# Fitting a nanobody to a RES domain, side chain by side chain

A surface that mixes aromatic and aliphatic side chains with charges and exposed backbone poses a double problem. A binder must cover the nonpolar patches while offering new partners to the polar groups it takes away from water. Here the surface belongs to a RES domain-containing protein from Verrucomicrobiota, possibly one domain of it, and the binder is a nanobody. Every structure, gain, loss and neutral effect described is computed rather than measured.

Target sequence: MISAWRIVQSHWAERAFDGEGARLYGGRWNPVGSPVVYLADTRALAALETLVHAEGSLRHVRYVRYEVSFAKQLVETADLSGVAEVMKGCMVSPRTQAVGTAWLARGSQPVLEVRSAIIPEEPNYLLNPRHPRFDRIKIGKAEPFAFDPRLK

Starting nanobody: QVQLQESGGGLVQAGGSLRLSCAASGTIFSDNVMGWYRQAPGKEREFVAAIRSDGITIYADSVKGRFTISRDNAKNTVYLQMNSLKPEDTAVYYCAVFRRVSSFGLVEAYWGQGTQVTVSS

Structure prediction before any mutation:
Amino acid sequence: MISAWRIVQSHWAERAFDGEGARLYGGRWNPVGSPVVYLADTRALAALETLVHAEGSLRHVRYVRYEVSFAKQLVETADLSGVAEVMKGCMVSPRTQAVGTAWLARGSQPVLEVRSAIIPEEPNYLLNPRHPRFDRIKIGKAEPFAFDPRLK
Amino acid sequence: QVQLQESGGGLVQAGGSLRLSCAASGTIFSDNVMGWYRQAPGKEREFVAAIRSDGITIYADSVKGRFTISRDNAKNTVYLQMNSLKPEDTAVYYCAVFRRVSSFGLVEAYWGQGTQVTVSS
């Protein structure tokens, strides 16, 4: 069993797993148009991923955190050869998006293991919410989460 | 702090057309997405269409070829032209504005009050 983590603002909790943000904006690993849900390997990595794009008054925004659990056999490991250089930093590359495009097209597994662009030694996971086996993924209850008030 | 005002809903015969409008006011981020969702009685709210500030459009499969989304960035207004309407399109249509929050595909969403669209057979 693998545990992974997702943090969303509290008012978004009912839609935390519909993948609409990735559909609307694309993500590092998916192009615009397809719903995809992003998870981090640890609670700390999930918090860091949230902070990288959160500005202003973090202590005034309320979050919830989810534990997401799935069997290893539901996970496809991404082939990251040829994208190691471009997957770091803040710029999104068509080459890393092509990895997610191929995974969605194969449809073989509901989960894709990729790497964090922030902490490249650590994995992140993508969920395909339209996969036939998505119902085998355990989504825990929403737990209140707030950033430490010393963060500015 | 985004306020949304929808207009253009109403009653129409099957095969007819309607045009929805939604004006956004307040703090509007330059990298926003405007869109439309709908909710029929007893069903969950579902995605209809979205348009990014750079003009890229996204459509649900059920509306492709019948609906056209457009926006006026100077007015922060999104439009949904709905043609060839079917009774299945009957729903409350909600305008939405989204702002990206993180690289994890998280978005902040602001919703309008909704406008009723009714398609009679």

Numbering is sequential along each chain, without an antibody scheme. All substitutions are in the binder, whose three binding loops, CDR1, CDR2 and CDR3, initially converge around target Leu24 and Tyr25.

## p.Phe98His

In CDR3, p.Phe98His is predicted to be tolerated, with no clear change. Phenylalanine rests against target Leu24 and hydrogen-bonds through its backbone to target Tyr25. Histidine keeps the Leu24 contact and exchanges that bond for one to target Arg15. A flat ring may suffice here, even a polar one. The starting design stays.

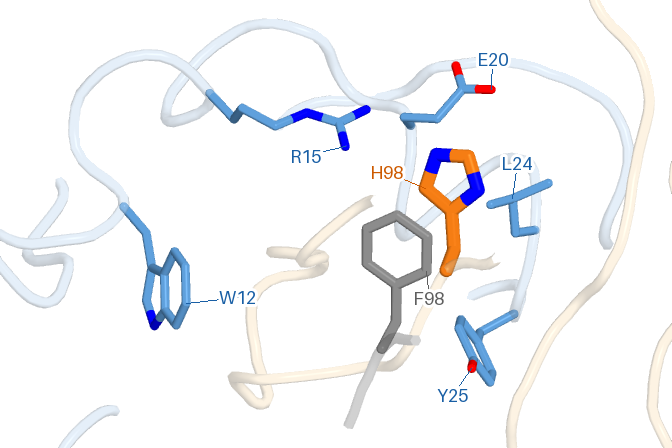
The p.Phe98His site, with the old side chain gray, the new one orange, and target Trp12, Arg15, Glu20, Leu24 and Tyr25 blue. These views use one predicted model apiece and draw its polar contacts as dashes; a bond that most other predictions lack is treated as absent in the text.

## p.Phe98Ile

At the same position, p.Phe98Ile is expected to hurt severely. The mutant cannot be placed reliably on the target, so no contacts explain the result. Isoleucine branches close to the backbone and may fit poorly where a ring lay. Phe98 remains.

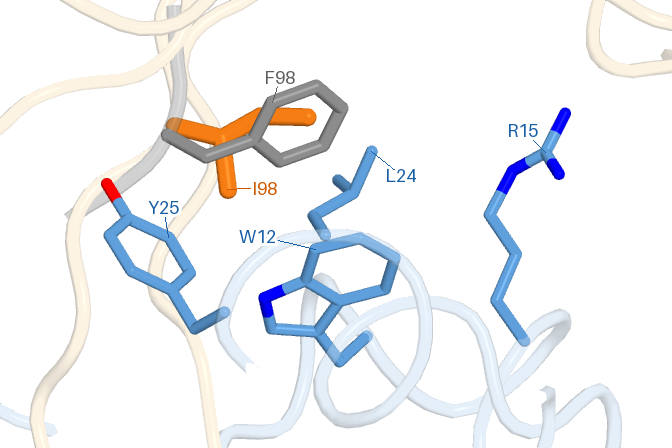
The p.Phe98Ile site with target Trp12, Arg15, Leu24 and Tyr25.

## p.Phe104His + p.Gly105Met

The CDR3 pair p.Phe104His + p.Gly105Met is predicted to be advantageous. Binder Phe104 lies against target Tyr38, Leu39, Glu49 and Asn124, whereas His104 meets target His53 in this pose. Binder Gly105 only grazes the surface, but Met105 reaches target Ala22, Gly27 and Tyr38.

A flexible nonpolar chain plausibly fills space that glycine leaves empty, although neither substitution is tested alone. This mutant becomes the best design so far.

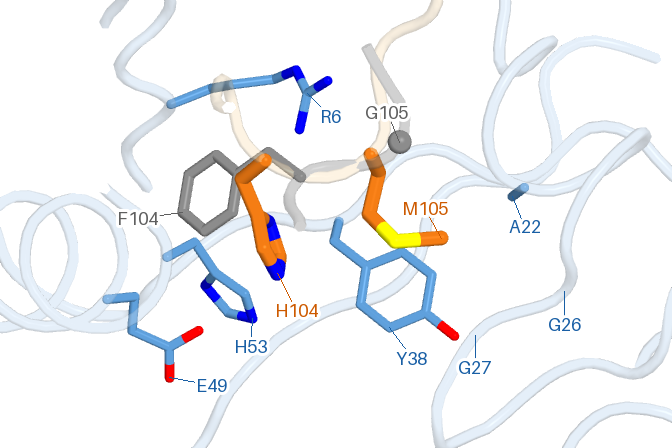
The p.Phe104His + p.Gly105Met sites, with the old binder laid onto the new pose, beside target Ala22, Gly27, Tyr38, Glu49 and His53.

## p.Leu106Asp

For p.Leu106Asp, next along CDR3, the predicted effect is positive. Leucine touches target Val8 and Trp12. Aspartate keeps Val8 and adds a hydrogen bond to the backbone of target Gln9, which a hydrocarbon side chain cannot do.

The pose also shifts: binder Arg52 bonds to the backbone of target Tyr25, binder Ile56 reaches target Val32, and binder His104 leaves target His53. The benefit may therefore be spread across the interface. Asp106 is carried forward.

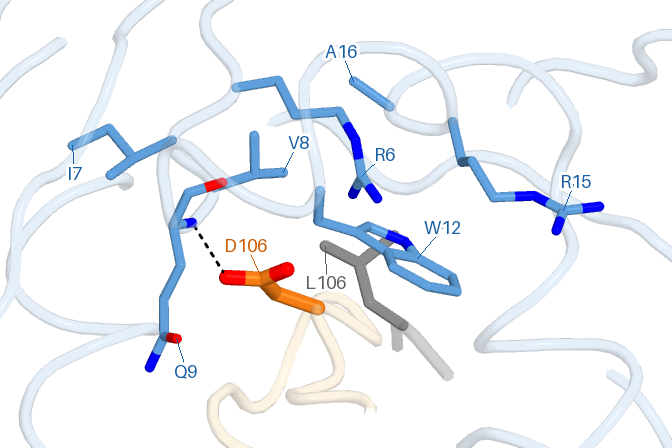
The p.Leu106Asp site with target Arg6, Val8, Gln9 and Trp12.

## p.Ser103Leu

With p.Ser103Leu in CDR3, the nanobody is about as likely to bind, by the model. Serine's backbone hydrogen-bonds to target His53 and to the backbone of target Glu49. Leucine preserves the Glu49 bond and lies against target Glu49, Val52, His53 and Ile118. The added nonpolar contact may merely offset lost polar bonding. Ser103 stays.

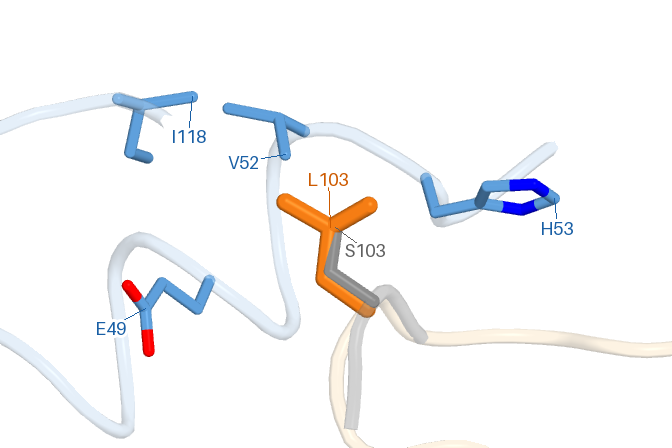
The p.Ser103Leu site with target Glu49, Val52, His53 and Ile118.

## p.Val107Phe

The CDR3 substitution p.Val107Phe is predicted to be damaging. Valine sits against target Trp12 and Tyr25. Phenylalanine keeps Trp12, adding a bond to it through its own backbone, but leaves Tyr25 for target Glu20 and Gly21. A compact side chain seems better suited to meeting both aromatic residues, and Val107 is kept.

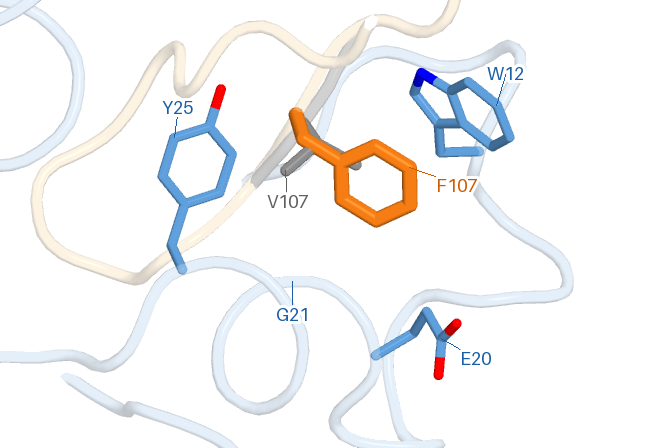
The p.Val107Phe site with target Trp12, Glu20, Gly21 and Tyr25.

## p.Ile58Leu

In CDR2, p.Ile58Leu is expected to help. Isoleucine contacts target Leu24 and Val32, while leucine spans target Arg23, Val32 and Gly33. Binder framework residue Phe47 picks up the Leu24 contact. Since the two isomers have the same size and similar hydrophobicity, the position of the branch probably makes the difference. Leu58 joins the best design so far.

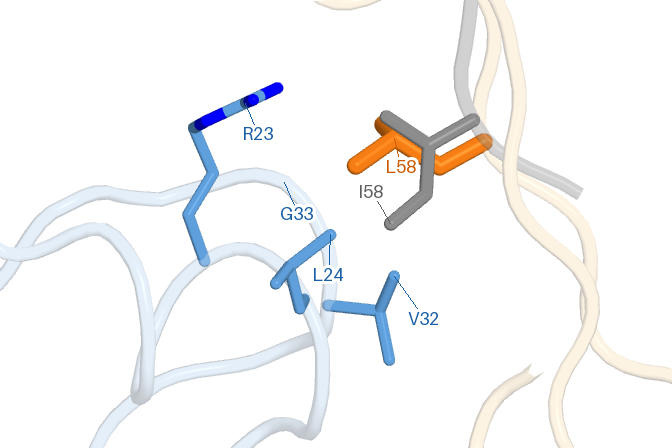
The p.Ile58Leu site with target Arg23, Leu24, Val32 and Gly33.

## p.Phe29Ile + p.Asp106Asn

Spanning CDR1 and CDR3, p.Phe29Ile + p.Asp106Asn has a strongly negative predicted effect. Binder Phe29 only brushes target Glu55, and Ile29 makes no lasting contact. Binder Asn106 retains target Val8 but loses aspartate's contact with target Gln9, including the bond to its backbone.

Losing the carboxylate could be responsible, but so could a change in how CDR1 folds, and this mutant cannot separate the two. Neither substitution is kept.

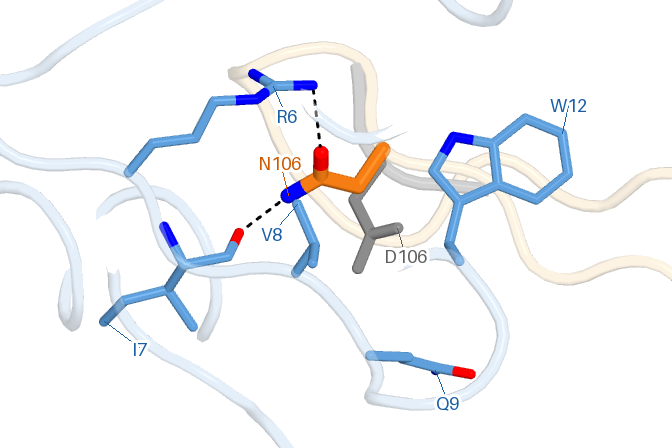
The p.Asp106Asn site with target Arg6, Ile7, Val8, Gln9 and Trp12.

## p.Arg100Ala

By the model, p.Arg100Ala in CDR3 makes binding far less likely. Arginine lies along target Tyr25 and His53, whereas alanine holds on to neither. Further along the loop, binder Glu108 loses its bond to target Gln9, and binder Ala109 leaves target Trp12. Arginine's long chain and flat charged tip suit aromatic neighbours and may also steady the loop. Arg100 remains.

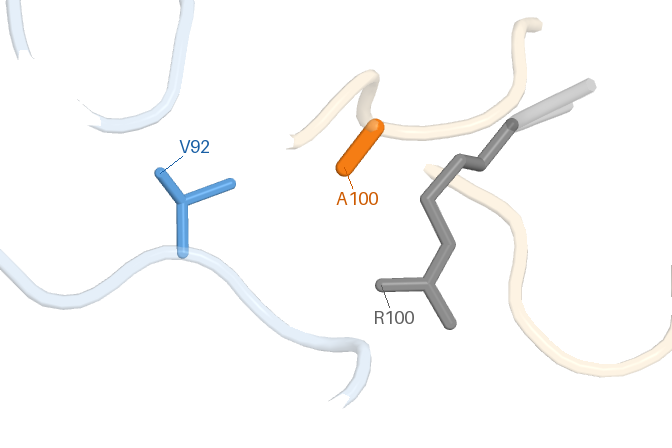
The p.Arg100Ala site, with the old binder laid onto the new pose and target Val92 drawn.

## p.Phe98Leu

Back at CDR3 position 98, p.Phe98Leu is expected to hurt. In the best design so far, phenylalanine touches both target Trp12 and Leu24. Leucine loses both, though its backbone bonds to target Tyr25. With histidine tolerated earlier and both aliphatic replacements unfavorable, ring shape appears to matter more than hydrophobicity alone. Phe98 is retained.

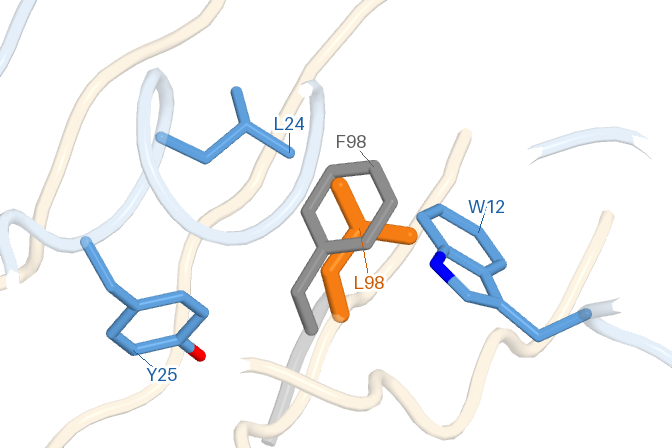
The p.Phe98Leu site with target Trp12, Leu24 and Tyr25.

## p.Asp31Glu

The predicted effect of p.Asp31Glu, in CDR1, is neutral. Both residues hydrogen-bond to target Tyr25 through their backbone. Lengthening the side chain while keeping its charge presumably matters little when the main chain makes the contact. The substitution is not carried forward.

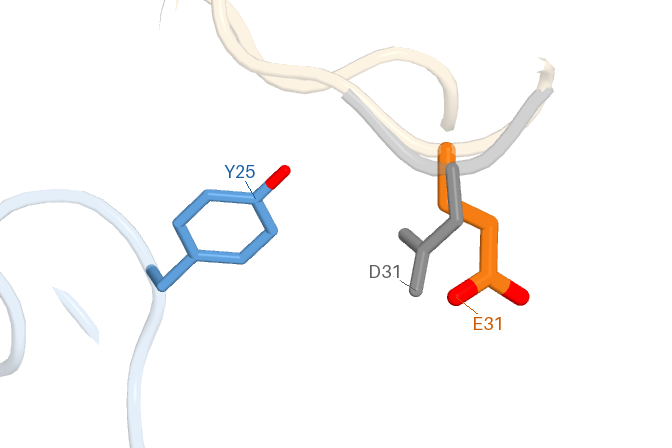
The p.Asp31Glu site with target Tyr25.

## p.Arg52Pro

The CDR2 mutant p.Arg52Pro is less likely to bind, by the model. Arginine leans on target Tyr25 and hydrogen-bonds to its backbone. Proline has no donor for that bond and makes no stable target contact, and nearby binder Ile56 parts from target Val32. A new backbone bond from binder Val33 to Tyr25 apparently fails to compensate, and Arg52 stays.

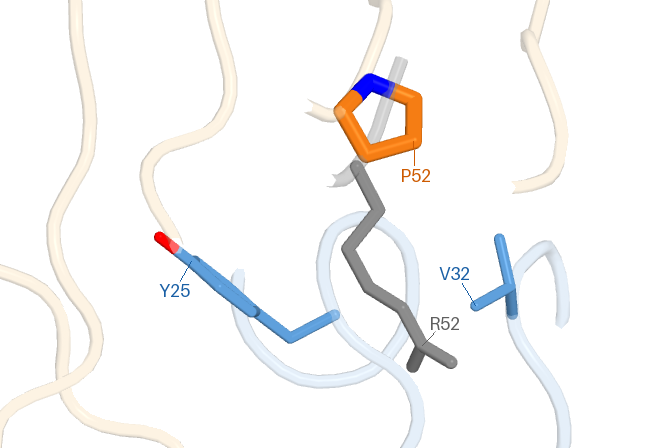
The p.Arg52Pro site with target Tyr25 and Val32.

## p.Arg52His

At the same position, p.Arg52His is predicted to be damaging. Histidine still touches target Tyr25, but its hydrogen bond goes to the backbone of target Leu24. Taken with proline, this suggests that the site favors arginine's particular reach or charge, which a shorter donor cannot supply. The mutant is set aside.

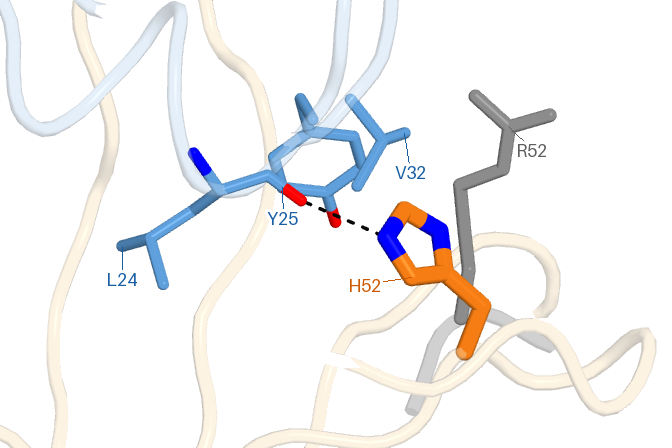
The p.Arg52His site with target Leu24, Tyr25 and Val32.

## p.Ser103Ile

For p.Ser103Ile in CDR3, the predicted effect is negative. Serine now hydrogen-bonds to target Glu49 and His53, besides pairing backbone to backbone with Glu49. Isoleucine touches target Glu49, Val52 and Ile118 but makes none of these bonds. Leucine, tolerated earlier, preserves the backbone pairing, so branching next to the main chain is a likelier cause than bulk. Ser103 is kept.

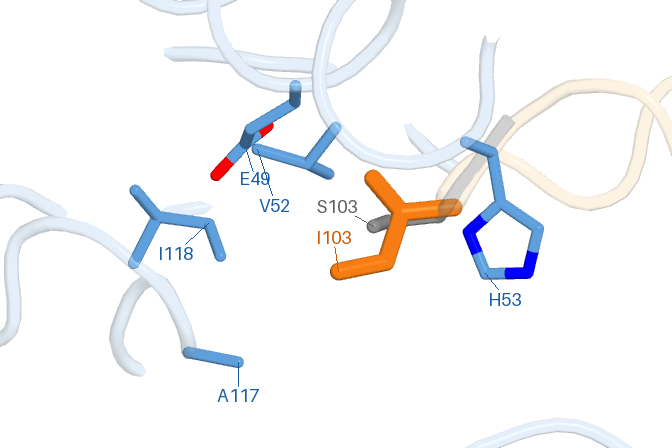
The p.Ser103Ile site with target Glu49, Val52, His53, Ala117 and Ile118.

## p.Ala50His + p.Leu58Asn

Together in CDR2, p.Ala50His + p.Leu58Asn are expected to hurt greatly. Binder Ala50 scarcely reaches target Leu24; His50 settles against it, while binder Phe47 loses that contact. Binder Asn58 only skims target Arg23, Val32 and Gly33, which leucine covers. Crowding at position 50, lost nonpolar contact at 58, or both could be responsible. Neither substitution is adopted.

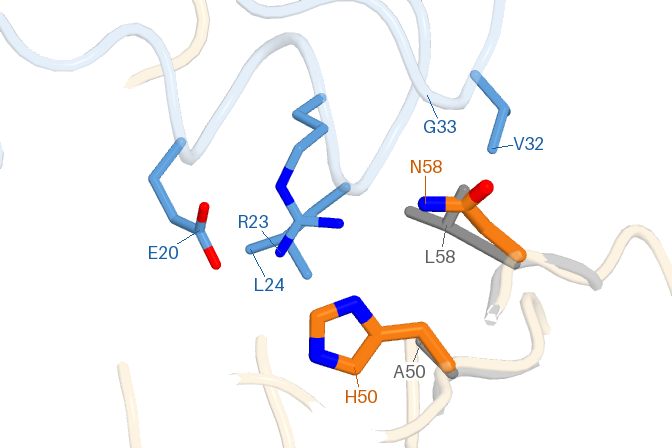
The p.Ala50His + p.Leu58Asn sites with target Glu20, Arg23, Leu24, Val32 and Gly33.

## p.Ser102Gln

The CDR3 substitution p.Ser102Gln is predicted to be highly damaging. Serine rests on target Thr50. Glutamine keeps that contact, reaches target Ala54, and hydrogen-bonds to target Gln9 and Tyr63.

However, the pose shifts. Binder Arg52 loses its bond to the backbone of target Tyr25, and binder Phe47 and Ile56 leave target Leu24 and Val32, respectively. The longer side chain seems to gain local contacts at the expense of the wider fit. Ser102 remains.

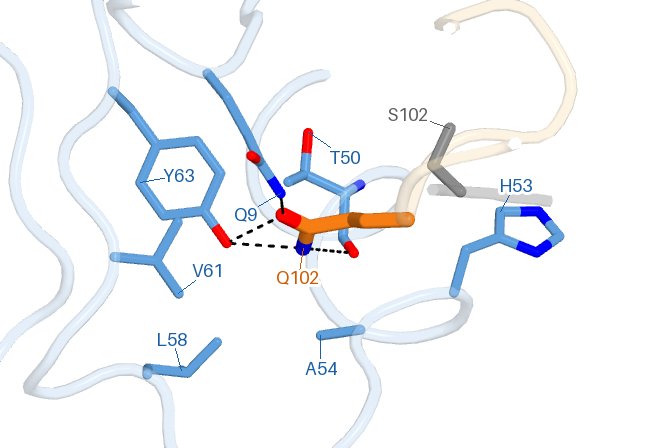
The p.Ser102Gln site, with the old binder laid onto the new pose, beside target Gln9, Thr50, His53, Ala54 and Tyr63.

## The resulting design

The best design overall carries p.Ile58Leu + p.Phe104His + p.Gly105Met + p.Leu106Asp. By the model, it is far more likely to bind than the starting nanobody, and its interface is predicted with confidence.

Final sequence: QVQLQESGGGLVQAGGSLRLSCAASGTIFSDNVMGWYRQAPGKEREFVAAIRSDGITLYADSVKGRFTISRDNAKNTVYLQMNSLKPEDTAVYYCAVFRRVSSHMDVEAYWGQGTQVTVSS

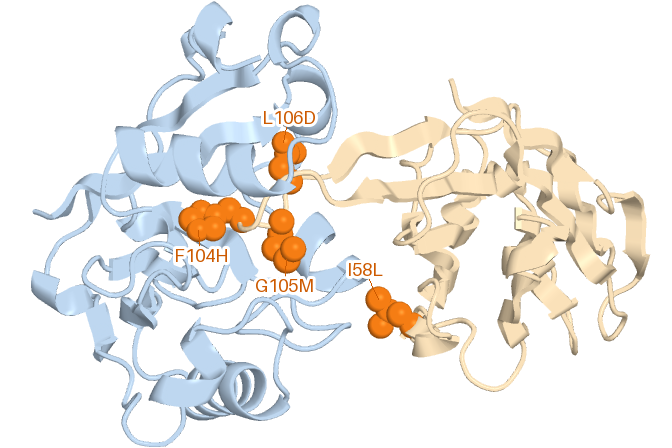
The whole final complex, with the target pale blue, the binder pale orange, and side chains that differ from the start as orange spheres.

## What this target wants from a binder

Around target Trp12, Leu24 and Tyr25, the predictions favor a flat ring at binder position 98, a compact valine at 107, and arginines at 52 and 100. Beside target Val32, they favor leucine at binder position 58. Binder position 31, which acts through its backbone, accepts either acidic residue.

Along CDR3, they favor a small residue at 102, one at 103 that preserves backbone pairing with target Glu49, and aspartate at 106 to bond with the backbone of target Gln9. Binder His104 and Met105 are supported only as a pair. In the final pose both touch target Tyr38, and the histidine hydrogen-bonds to target Asn124.

The predictions argue against leucine or isoleucine at binder position 98, shortening either arginine, glutamine at 102, isoleucine at 103 and phenylalanine at 107. Asparagine at 58 or 106 is suspect, though each appears only alongside another substitution. Overall, they favor side chains that fit their local site while preserving backbone hydrogen bonds and packing across the rest of the interface.